# Mutating an antibody Fv against an Actinoplanes TIR domain-containing protein

The starting design is an antibody Fv whose heavy chain (HC) and light chain (LC) both meet the target, a TIR domain-containing protein from Actinoplanes.

Starting design: VH: QVQLVESGGGVVQPGRSLRLSCAASGFTFSDYRMHWVRQAPGKGLEWVAIIFRDSNLKYYADSVKGRFTISRDNSKNTLHLQMNSLRAEDTAIYYCARVDSEYDSGSVIHFSDVWGQGTTVTVSS VL: QSVLTQPPSVSEAPRQRVTISCSGSSSKVSSSYVNWYQQFPGKAPKLLIYYVTKRPSGVSDRFSGSKSGTSASLAISGLQSEDEAYYYCAAYDIFSNGWVFGGGTKLTVL

Target: MPVLVSHSPADEPWAQWIDTSLRAAGHETRLDPADRAFAHRLAGGLGSPGPVLLLLSGEHRATAEDWALIIRTPALTGRLMALRLDICEAPRALRAIPCRSLHGLDEEDALETLLTLVGGVRRPAPGFA

Modelled complex:
């Protein structure tokens, strides 16, 4: 199941690097630039039943209401994880989901952090399907 | 008319400090990221530091980390570069430049469309 | 650290076409976008191409850009003597949140 990468349009270079890195590690990914409807798209769950990776930065325009909608959505329970791209504070609504920071890391450490976070999200073990 | 004017360059000895300024006019300064780019004599361009619209977000080239501090005063439309512990390899023309952006198909594109004419820093004994 | 590699110089006759390459790691070129700057001696850089292929207002359509894999290219057609300058590629570096410049290419019109 593809990892949906939700990101501010200003963070597109980060999203591209994450996409490339996850694909090289054997994940399938889809990028979803956050417009005014992004929270409703995620809450609707359409077309993306897999893990959701939220990229957080000071460039992100999401409101507290957007984050609240995402967290309240039952279909997203256990699927959400976040990466901080700068020194921004994570929204309070997201404090209970897995979150790591890429701020200040070089590429090798950033890659290890990314893969550890995404590999830590629950996946069906081979042979259960 | 959109304009950037650098000042504060000069000749200093190694280990000393210098403060560069960049005066902006003709645009809403607080809406833009700003950066410093330098060019050593006979050499290419080297990015030095960037400051985002939120002045808490500052980033530096490895060659200047811990020695240089970028800052901005949005009320005065000025960008600054505090350069401490100067070395001979810091000798260069220092340009300030505006980072503009454009939204295109779900992406924000960044580019430096406005440059000052530069101020020269020479570090020699 | 990763760098952007450009040929140190290129030359070509008037009215001909020249291509300047810019190559780097995949994290610089493939996962980022490339801008091109023109610089005449003693002058500040001028934006020539941004986001790989886009031209600012006032830049001749003789200048064009492209990208493939880990390489970006600037092409200049219909070469004129006033095109003699240095040309720099730049890519955004997400880890430093700043730009990495290529070493520059001196264009000579023969």
């Amino acid at each position: 199941m593809p990892v949906l990468v939700s990101h501010s349009p200003a963070d597109e270079p980060w999203a591209q690097w994450i996409d490339t890195s996850l694909r090289a590690a054997g994940h399938e990914t889809r990028l979803d630039p956050a417009d005014r409807a992004f929270a409703h798209r995620l809450a609707g769950g359409l077309g993306s039943p897999g893990p959701v990776l939220l990229l957080l930065s000071g460039e992100h325009r999401a409101t507290a209401e957007d984050w609240a909608l995402i967290i309240r959505t039952p279909a997203l329970t256990g699927r959400l994880m976040a990466l901080r791209l700068d020194i921004c504070e994570a929204p309070r609504a997201l404090r209970a989901i897995p979150c790591r920071s890429l701020h200040g890391l070089d590429e090798e450490d950033a890659l290890e952090t990314l893969l550890t976070l995404v590999g830590g999200v629950r996946r069906p073990a081979p042979g259960f399907a | 008319q959109v304009q950037l004017v650098e000042s504060g360059g000069g000749v200093v000895q190694p280990g000393r400090s210098l403060r560069l300024s960049c005066a902006a006019s003709g645009f809403t300064f607080s809406d833009y990221r700003m950066h410093w780019v330098r060019q050593a004599p006979g050499k290419g361009l080297e990015w030095v530091a960037i400051i985002f619209r939120d002045s808490n977000l500052k980033y530096y080239a490895d060659s200047v980390k811990g020695r240089f501090t970028i800052s901005r005063d949005n009320s005065k439309n000025t960008l600054h570069l505090q350069m401490n512990s100067l070395r001979a390899e810091d000798t260069a023309i220092y340009y300030c430049a505006r980072v503009d952006s454009e939204y295109d198909s779900g992406s924000v594109i960044h580019f430096s469309d406005v440059w000052g004419q530069g101020t020269t820093v020479t570090v020699s004994s | 650290q990763s760098v952007l590699t450009q040929p140190p110089s290129v030359s070509e006759a008037p009215r001909q076409r020249v291509t300047i390459s810019c190559s780097g790691s995949s994290s610089k070129v493939s996962s980022s976008y490339v801008n091109w700057y023109q610089q005449f001696p003693g002058k500040a850089p001028k934006l020539l191409i941004y986001y790989v292929t886009k031209r600012p207002s006032g830049v001749s359509d003789r200048f064009s850009g492209s990208k493939s894999g880990t390489s970006a290219s600037l092409a200049i057609s219909g070469l004129q003597s006033e095109d003699e300058a240095y040309y720099y590629c730049a890519a955004y570096d997400i880890f430093s949140n700043g730009w990495v410049f290529g070493g520059g290419t001196k264009l000579t019109v023969l």

Numbering is sequential along each chain. HC CDR3 lies against target P9, A10 and E12, while HC CDR1 and CDR2 reach target loop residues E59, D86 and I87. The LC covers a largely helical surface around target P13, W14, W17 and E107.

All structures and outcomes here are computed rather than measured, with each mutation's effect inferred from how a structure prediction model rates the interface. Each mutant is built on and compared with the baseline, the best design so far.

## HC S107I and HC V108M

HC S107 rests on target E12, while HC V108 touches target P9 and A10, with a backbone hydrogen bond to P9. What do isoleucine and methionine do here?

Result: Predicted affinity is much higher, and this mutant becomes the baseline. The same contacts persist, so the larger nonpolar side chains may simply cover them more fully. Neither mutation can be credited alone.

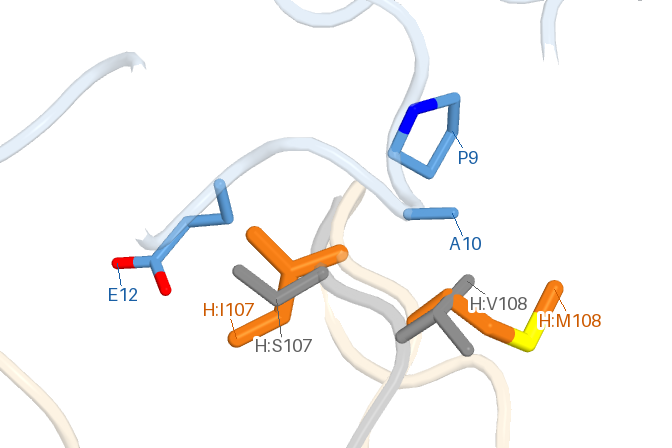
HC S107I and V108M beside target P9, A10 and E12, with old side chains gray, new ones orange and target residues blue. The close-ups each come from a single predicted structure, whose polar contacts are dashed; a bond that most other predictions lack is treated as absent in the text.

## HC R53Y and HC I107P

HC R53 forms a salt bridge with target E59 near the like-charged target R61, and HC I107 touches target E12. How do tyrosine and proline fare?

Result: The pair is predicted to be strongly deleterious and is discarded. The model cannot place the antibody reliably. Proline may distort HC CDR3, though losing the salt bridge could also matter.

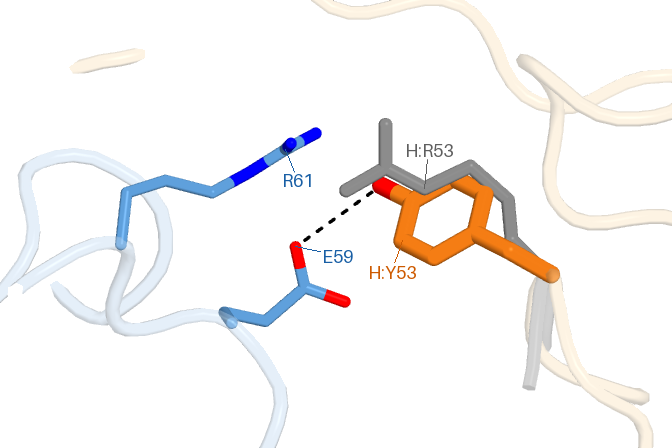
HC R53Y with target E59 and R61.

## HC M108I and HC H110F

HC M108 sits against target P9 and A10, and HC H110 also meets A10. What follows when they become isoleucine and phenylalanine?

Result: The mutations are expected to enhance affinity, and both join HC S107I in the baseline. Their contacts persist, including the backbone hydrogen bond, while HC L57 leaves target D86. The new side chains plausibly suit the nonpolar proline and alanine better, but their separate shares are unknown.

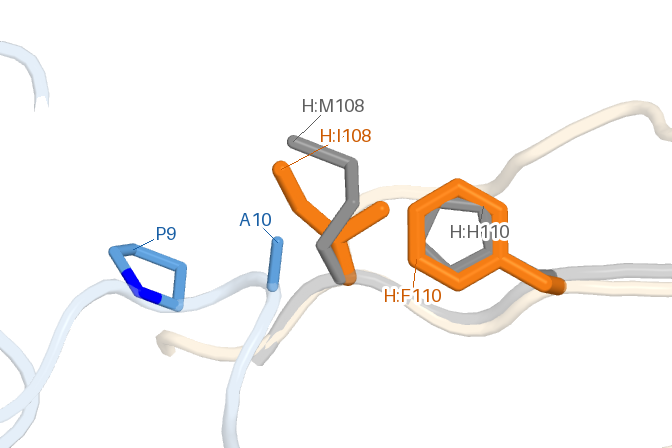
HC M108I and H110F with target P9 and A10.

## HC R33K and HC F52Y

HC R33 makes a salt bridge with target E59, which HC F52 only grazes. Do lysine and tyrosine make a difference?

Result: Predicted affinity is about the same, so the baseline stays. HC K33 keeps the bridge, suggesting that either positive side chain serves. HC Y52 settles against target E59, while LC F95 loses contact with target D106.

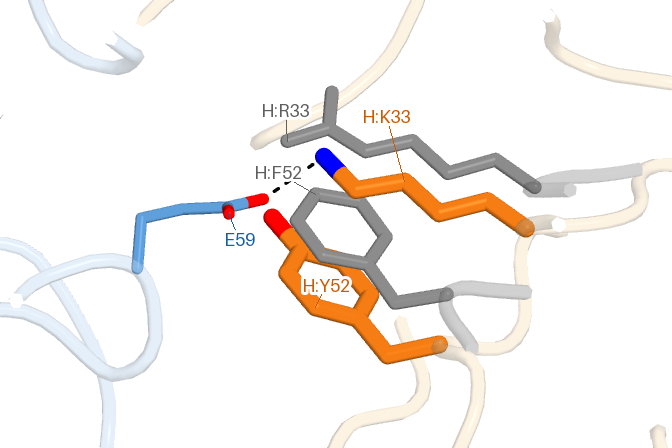
HC R33K and F52Y with target E59.

## HC R53P and HC S105G

In this baseline, HC R53 lies near target R61 without its earlier salt bridge, and HC S105 has no lasting target contact. What comes of proline and glycine?

Result: The pair is predicted to be neutral and is not kept. Neither new residue engages the target, and removing the like charge brings no evident gain.

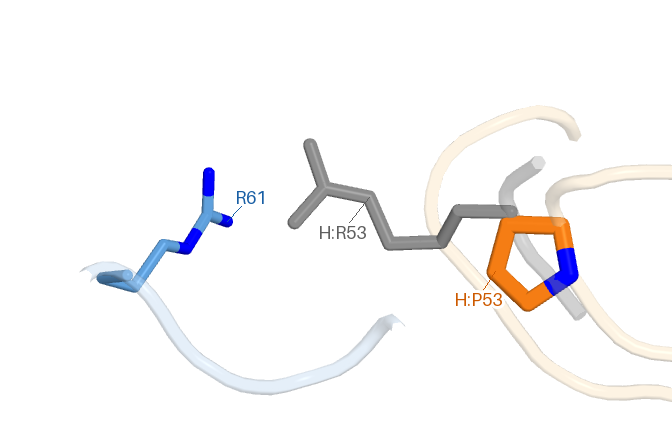
HC R53P with target R61.

## HC G106N and LC S31V

HC G106 skims target P9 and P33, while LC S31 nestles against target Q16 and W17. What if they become asparagine and valine?

Result: By the model, this mutant is less likely to bind, and it is dropped. HC N106 rests on target P33, HC L57 regains target D86, and LC Y33 touches target Q16 and hydrogen bonds to E12. LC V31, however, loses the serine's contacts, which may outweigh those gains.

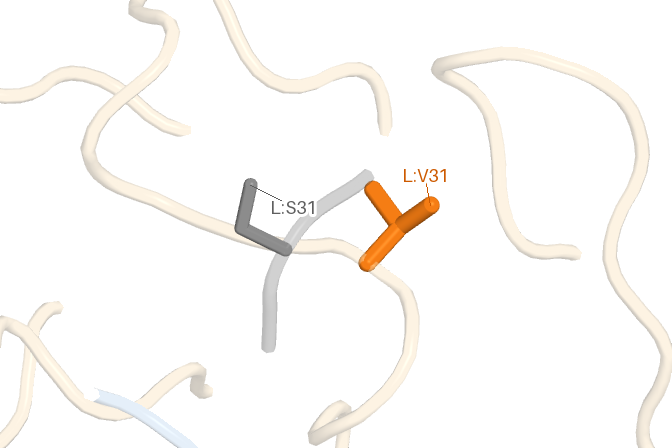
LC S31V, with the old binder laid onto the new pose and no target residue near enough to draw.

## HC I109V and LC S31V

HC I109 makes no consistent target contact, whereas LC S31 meets target Q16 and W17. How does valine do at both positions?

Result: Predicted affinity is lower, and the baseline stands. LC V31 again disengages, although LC Y33 now leans on target E12. Suspicion falls on the recurring LC S31V, whose branch next to the backbone may fit poorly here.

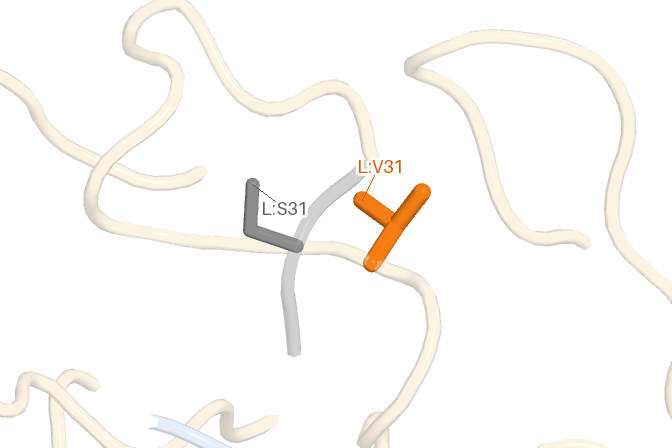
LC S31V, with the old binder superposed on the new pose and no target residue within drawing range.

## HC R33K and HC R53P

HC R33 pairs with target E59, and HC R53 neighbours target R61. What happens when lysine and proline are combined?

Result: Expected affinity is essentially unchanged, and neither mutation is adopted. Lysine again preserves the salt bridge. HC L57 picks up target C88 and HC Y59 reaches target H103, showing that added contacts need not improve a design.

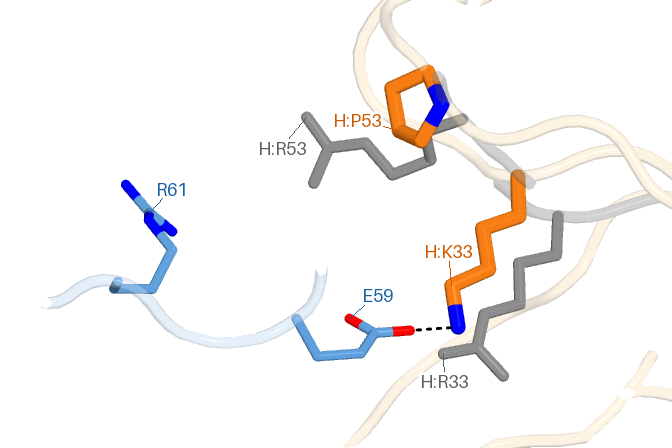
HC R33K and R53P with target E59 and R61.

## LC S27L and LC F95Y

LC S27 hydrogen bonds to target E107, and LC F95 lies among target W14, W17, D106, E107 and A110. What is the effect of leucine and tyrosine?

Result: The mutations are predicted to destabilize the complex greatly and are rejected. No dependable binding arrangement emerges. Leucine's side chain cannot hydrogen bond, and tyrosine's hydroxyl may crowd the tryptophan-lined site, so either could be responsible.

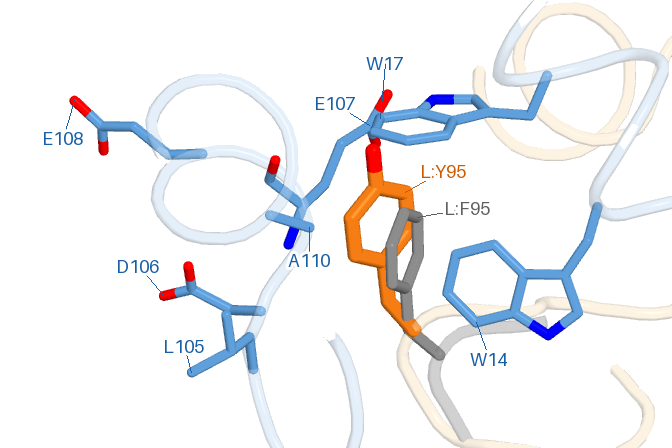
LC F95Y laid onto the baseline pose, among target W14, W17, L105, D106, E107, E108 and A110.

## HC R33N and LC S31V

HC R33 offsets the charge of target E59, and LC S31 touches target Q16 and W17. Where do asparagine and valine leave the design?

Result: It is far less likely to bind, by the model, and the baseline is retained. Its position on the target is uncertain. The drop exceeds those of the earlier LC S31V mutants, suggesting an added cost from losing the salt bridge.

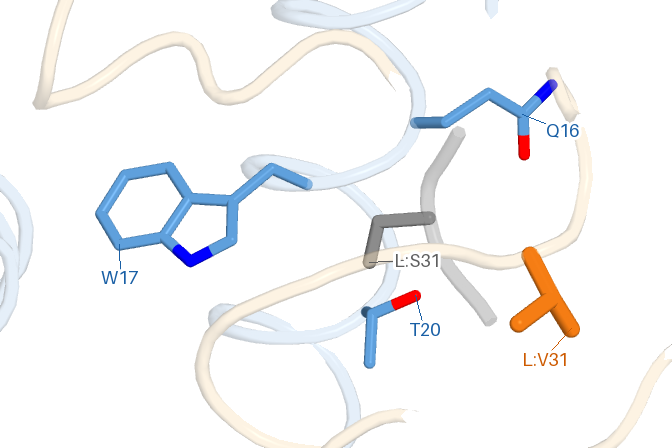
LC S31V laid onto the baseline pose, beside target Q16, W17 and T20.

## HC F52Y and HC G106N

HC F52 brushes target E59, as HC G106 does target P9 and P33. What do tyrosine and asparagine bring together?

Result: The predicted effect is neutral, and neither is carried forward. HC Y52 meets target E59 more fully, and HC N106 lies against target P33. Tolerance of asparagine here further implicates LC S31V in their earlier pairing.

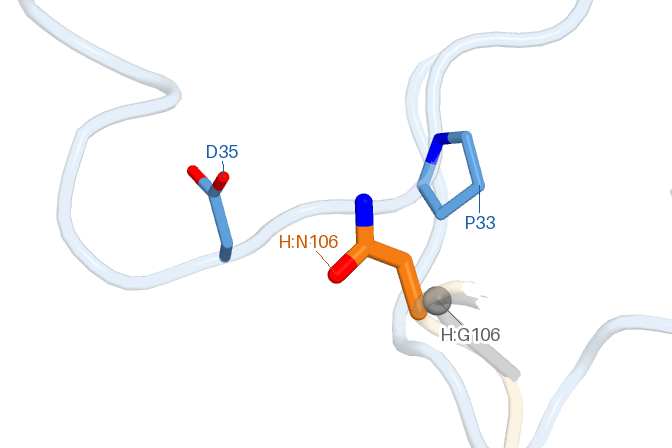
HC G106N with target P33 and D35.

## HC N56V and LC S31Y

HC N56 just reaches target I87, while LC S31 sits on target Q16 and W17. How do valine and tyrosine compare?

Result: Predicted affinity holds roughly level, leaving the baseline in place. HC V56 remains marginal, and HC L57 regains target D86. LC Y31 keeps the serine's contacts and adds target T20, so valine's apparent trouble at LC 31 is more likely shape or lost polarity than size.

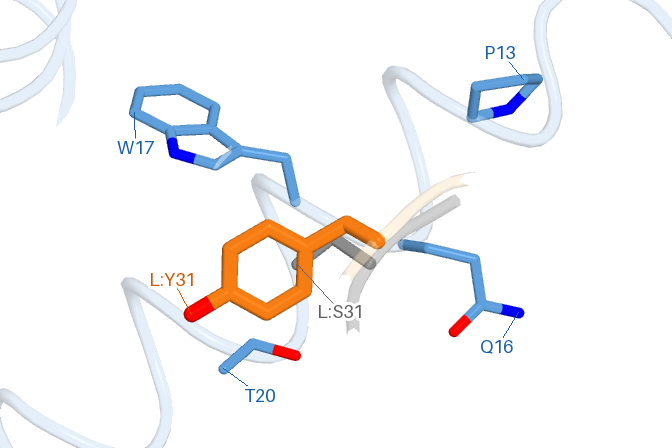
LC S31Y with target P13, Q16, W17 and T20.

## HC N56L and LC F95H

HC N56 grazes target I87, and LC F95 occupies the site beside target W14 and W17. What if leucine and histidine replace them?

Result: The pair is expected to reduce affinity sharply and is set aside. The model gives no trustworthy placement. Since HC 56 is peripheral, the likelier cause is the smaller, more polar histidine sitting poorly against the tryptophans.

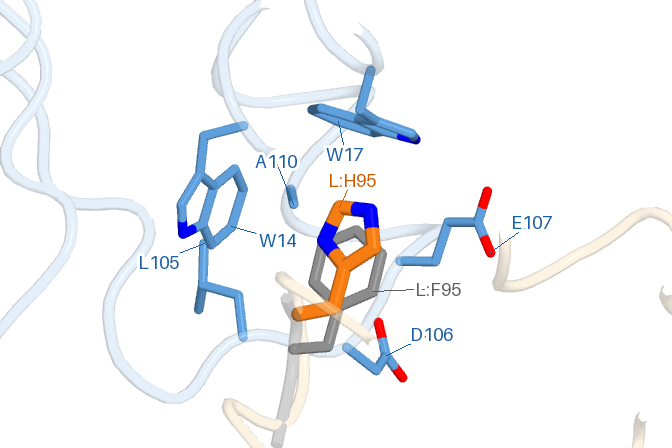
LC F95H laid onto the baseline pose, among target W14, W17, L105, D106, E107 and A110.

## HC I107T and LC Y33G

HC I107 lies against target E12, and LC Y33 lightly touches target E12 and P13. How does the design respond to threonine and glycine?

Result: Predicted affinity is much lower, and the mutant is dropped. HC T107 still meets target E12, while LC G33 makes no stable contact. These small contact changes hardly explain the drop; lost nonpolar surface or a looser LC CDR1 might contribute.

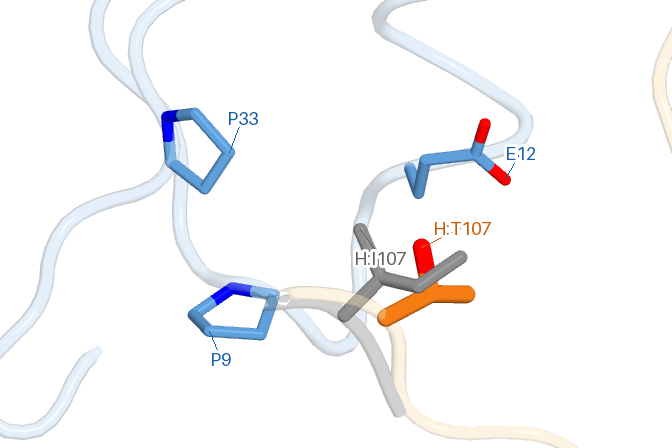
HC I107T with target P9, E12 and P33.

## LC F95V and LC N97I

LC F95 spans target W14, W17, D106, E107 and A110, whereas LC N97 has no regular target partner. What do valine and isoleucine do?

Result: They are predicted to be severely deleterious, so the baseline remains. The complex cannot be modelled with confidence. Valine is probably too short to replace the aromatic ring, though LC I97 could also disturb the loop.

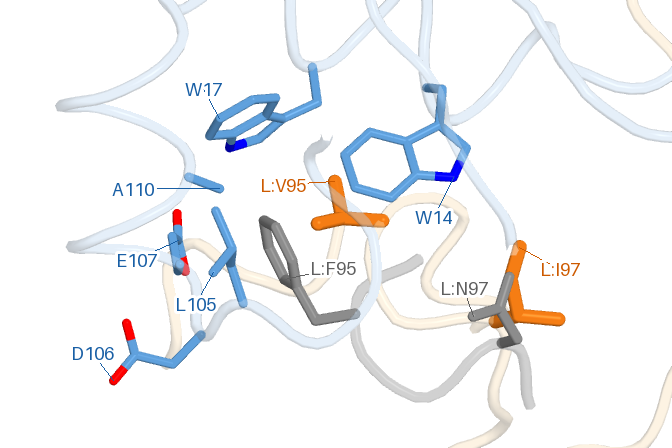
LC F95V and N97I laid onto the baseline pose, near target W14, W17, L105, D106, E107 and A110.

## The final design

The best design carries HC S107I, V108I and H110F. Its interface is confidently modelled, and its predicted affinity is far higher than the starting design's.

Final sequence: VH: QVQLVESGGGVVQPGRSLRLSCAASGFTFSDYRMHWVRQAPGKGLEWVAIIFRDSNLKYYADSVKGRFTISRDNSKNTLHLQMNSLRAEDTAIYYCARVDSEYDSGIIIFFSDVWGQGTTVTVSS VL: QSVLTQPPSVSEAPRQRVTISCSGSSSKVSSSYVNWYQQFPGKAPKLLIYYVTKRPSGVSDRFSGSKSGTSASLAISGLQSEDEAYYYCAAYDIFSNGWVFGGGTKLTVL

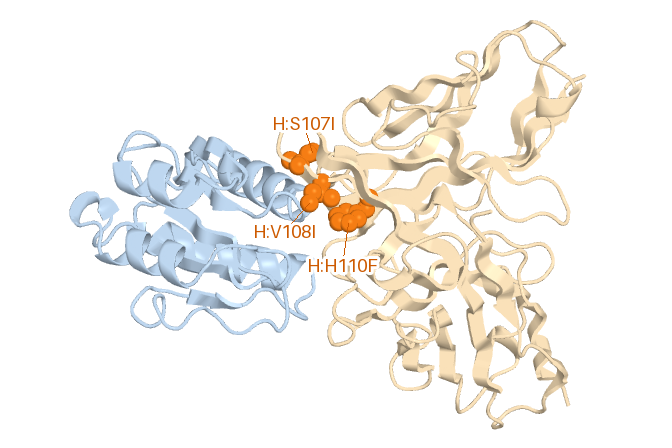
The whole final complex, with the target pale blue, the binder pale orange and side chains that differ from the start as orange spheres.

## What does this target want from a binder?

The predictions favor substantial nonpolar side chains in HC CDR3: I107 against target E12, I108 against target P9 and A10 with its backbone hydrogen bond intact, and F110 against A10. They also favor arginine or lysine at HC 33, opposite target E59. HC 52, 56 and 106 tolerate some change without evident gain.

On the LC, they favor phenylalanine at 95 beside target W14 and W17, supported by LC Y92 and I94, and serine or tyrosine at LC 31 against target Q16 and W17. LC S27, hydrogen bonded to target E107, and LC Y33 appear worth keeping.

The predictions argue against valine at LC 31, tyrosine, histidine or valine at LC 95, proline or threonine at HC 107, and loss of charge at HC 33. Because all mutations come in pairs, these preferences at single positions remain inferences.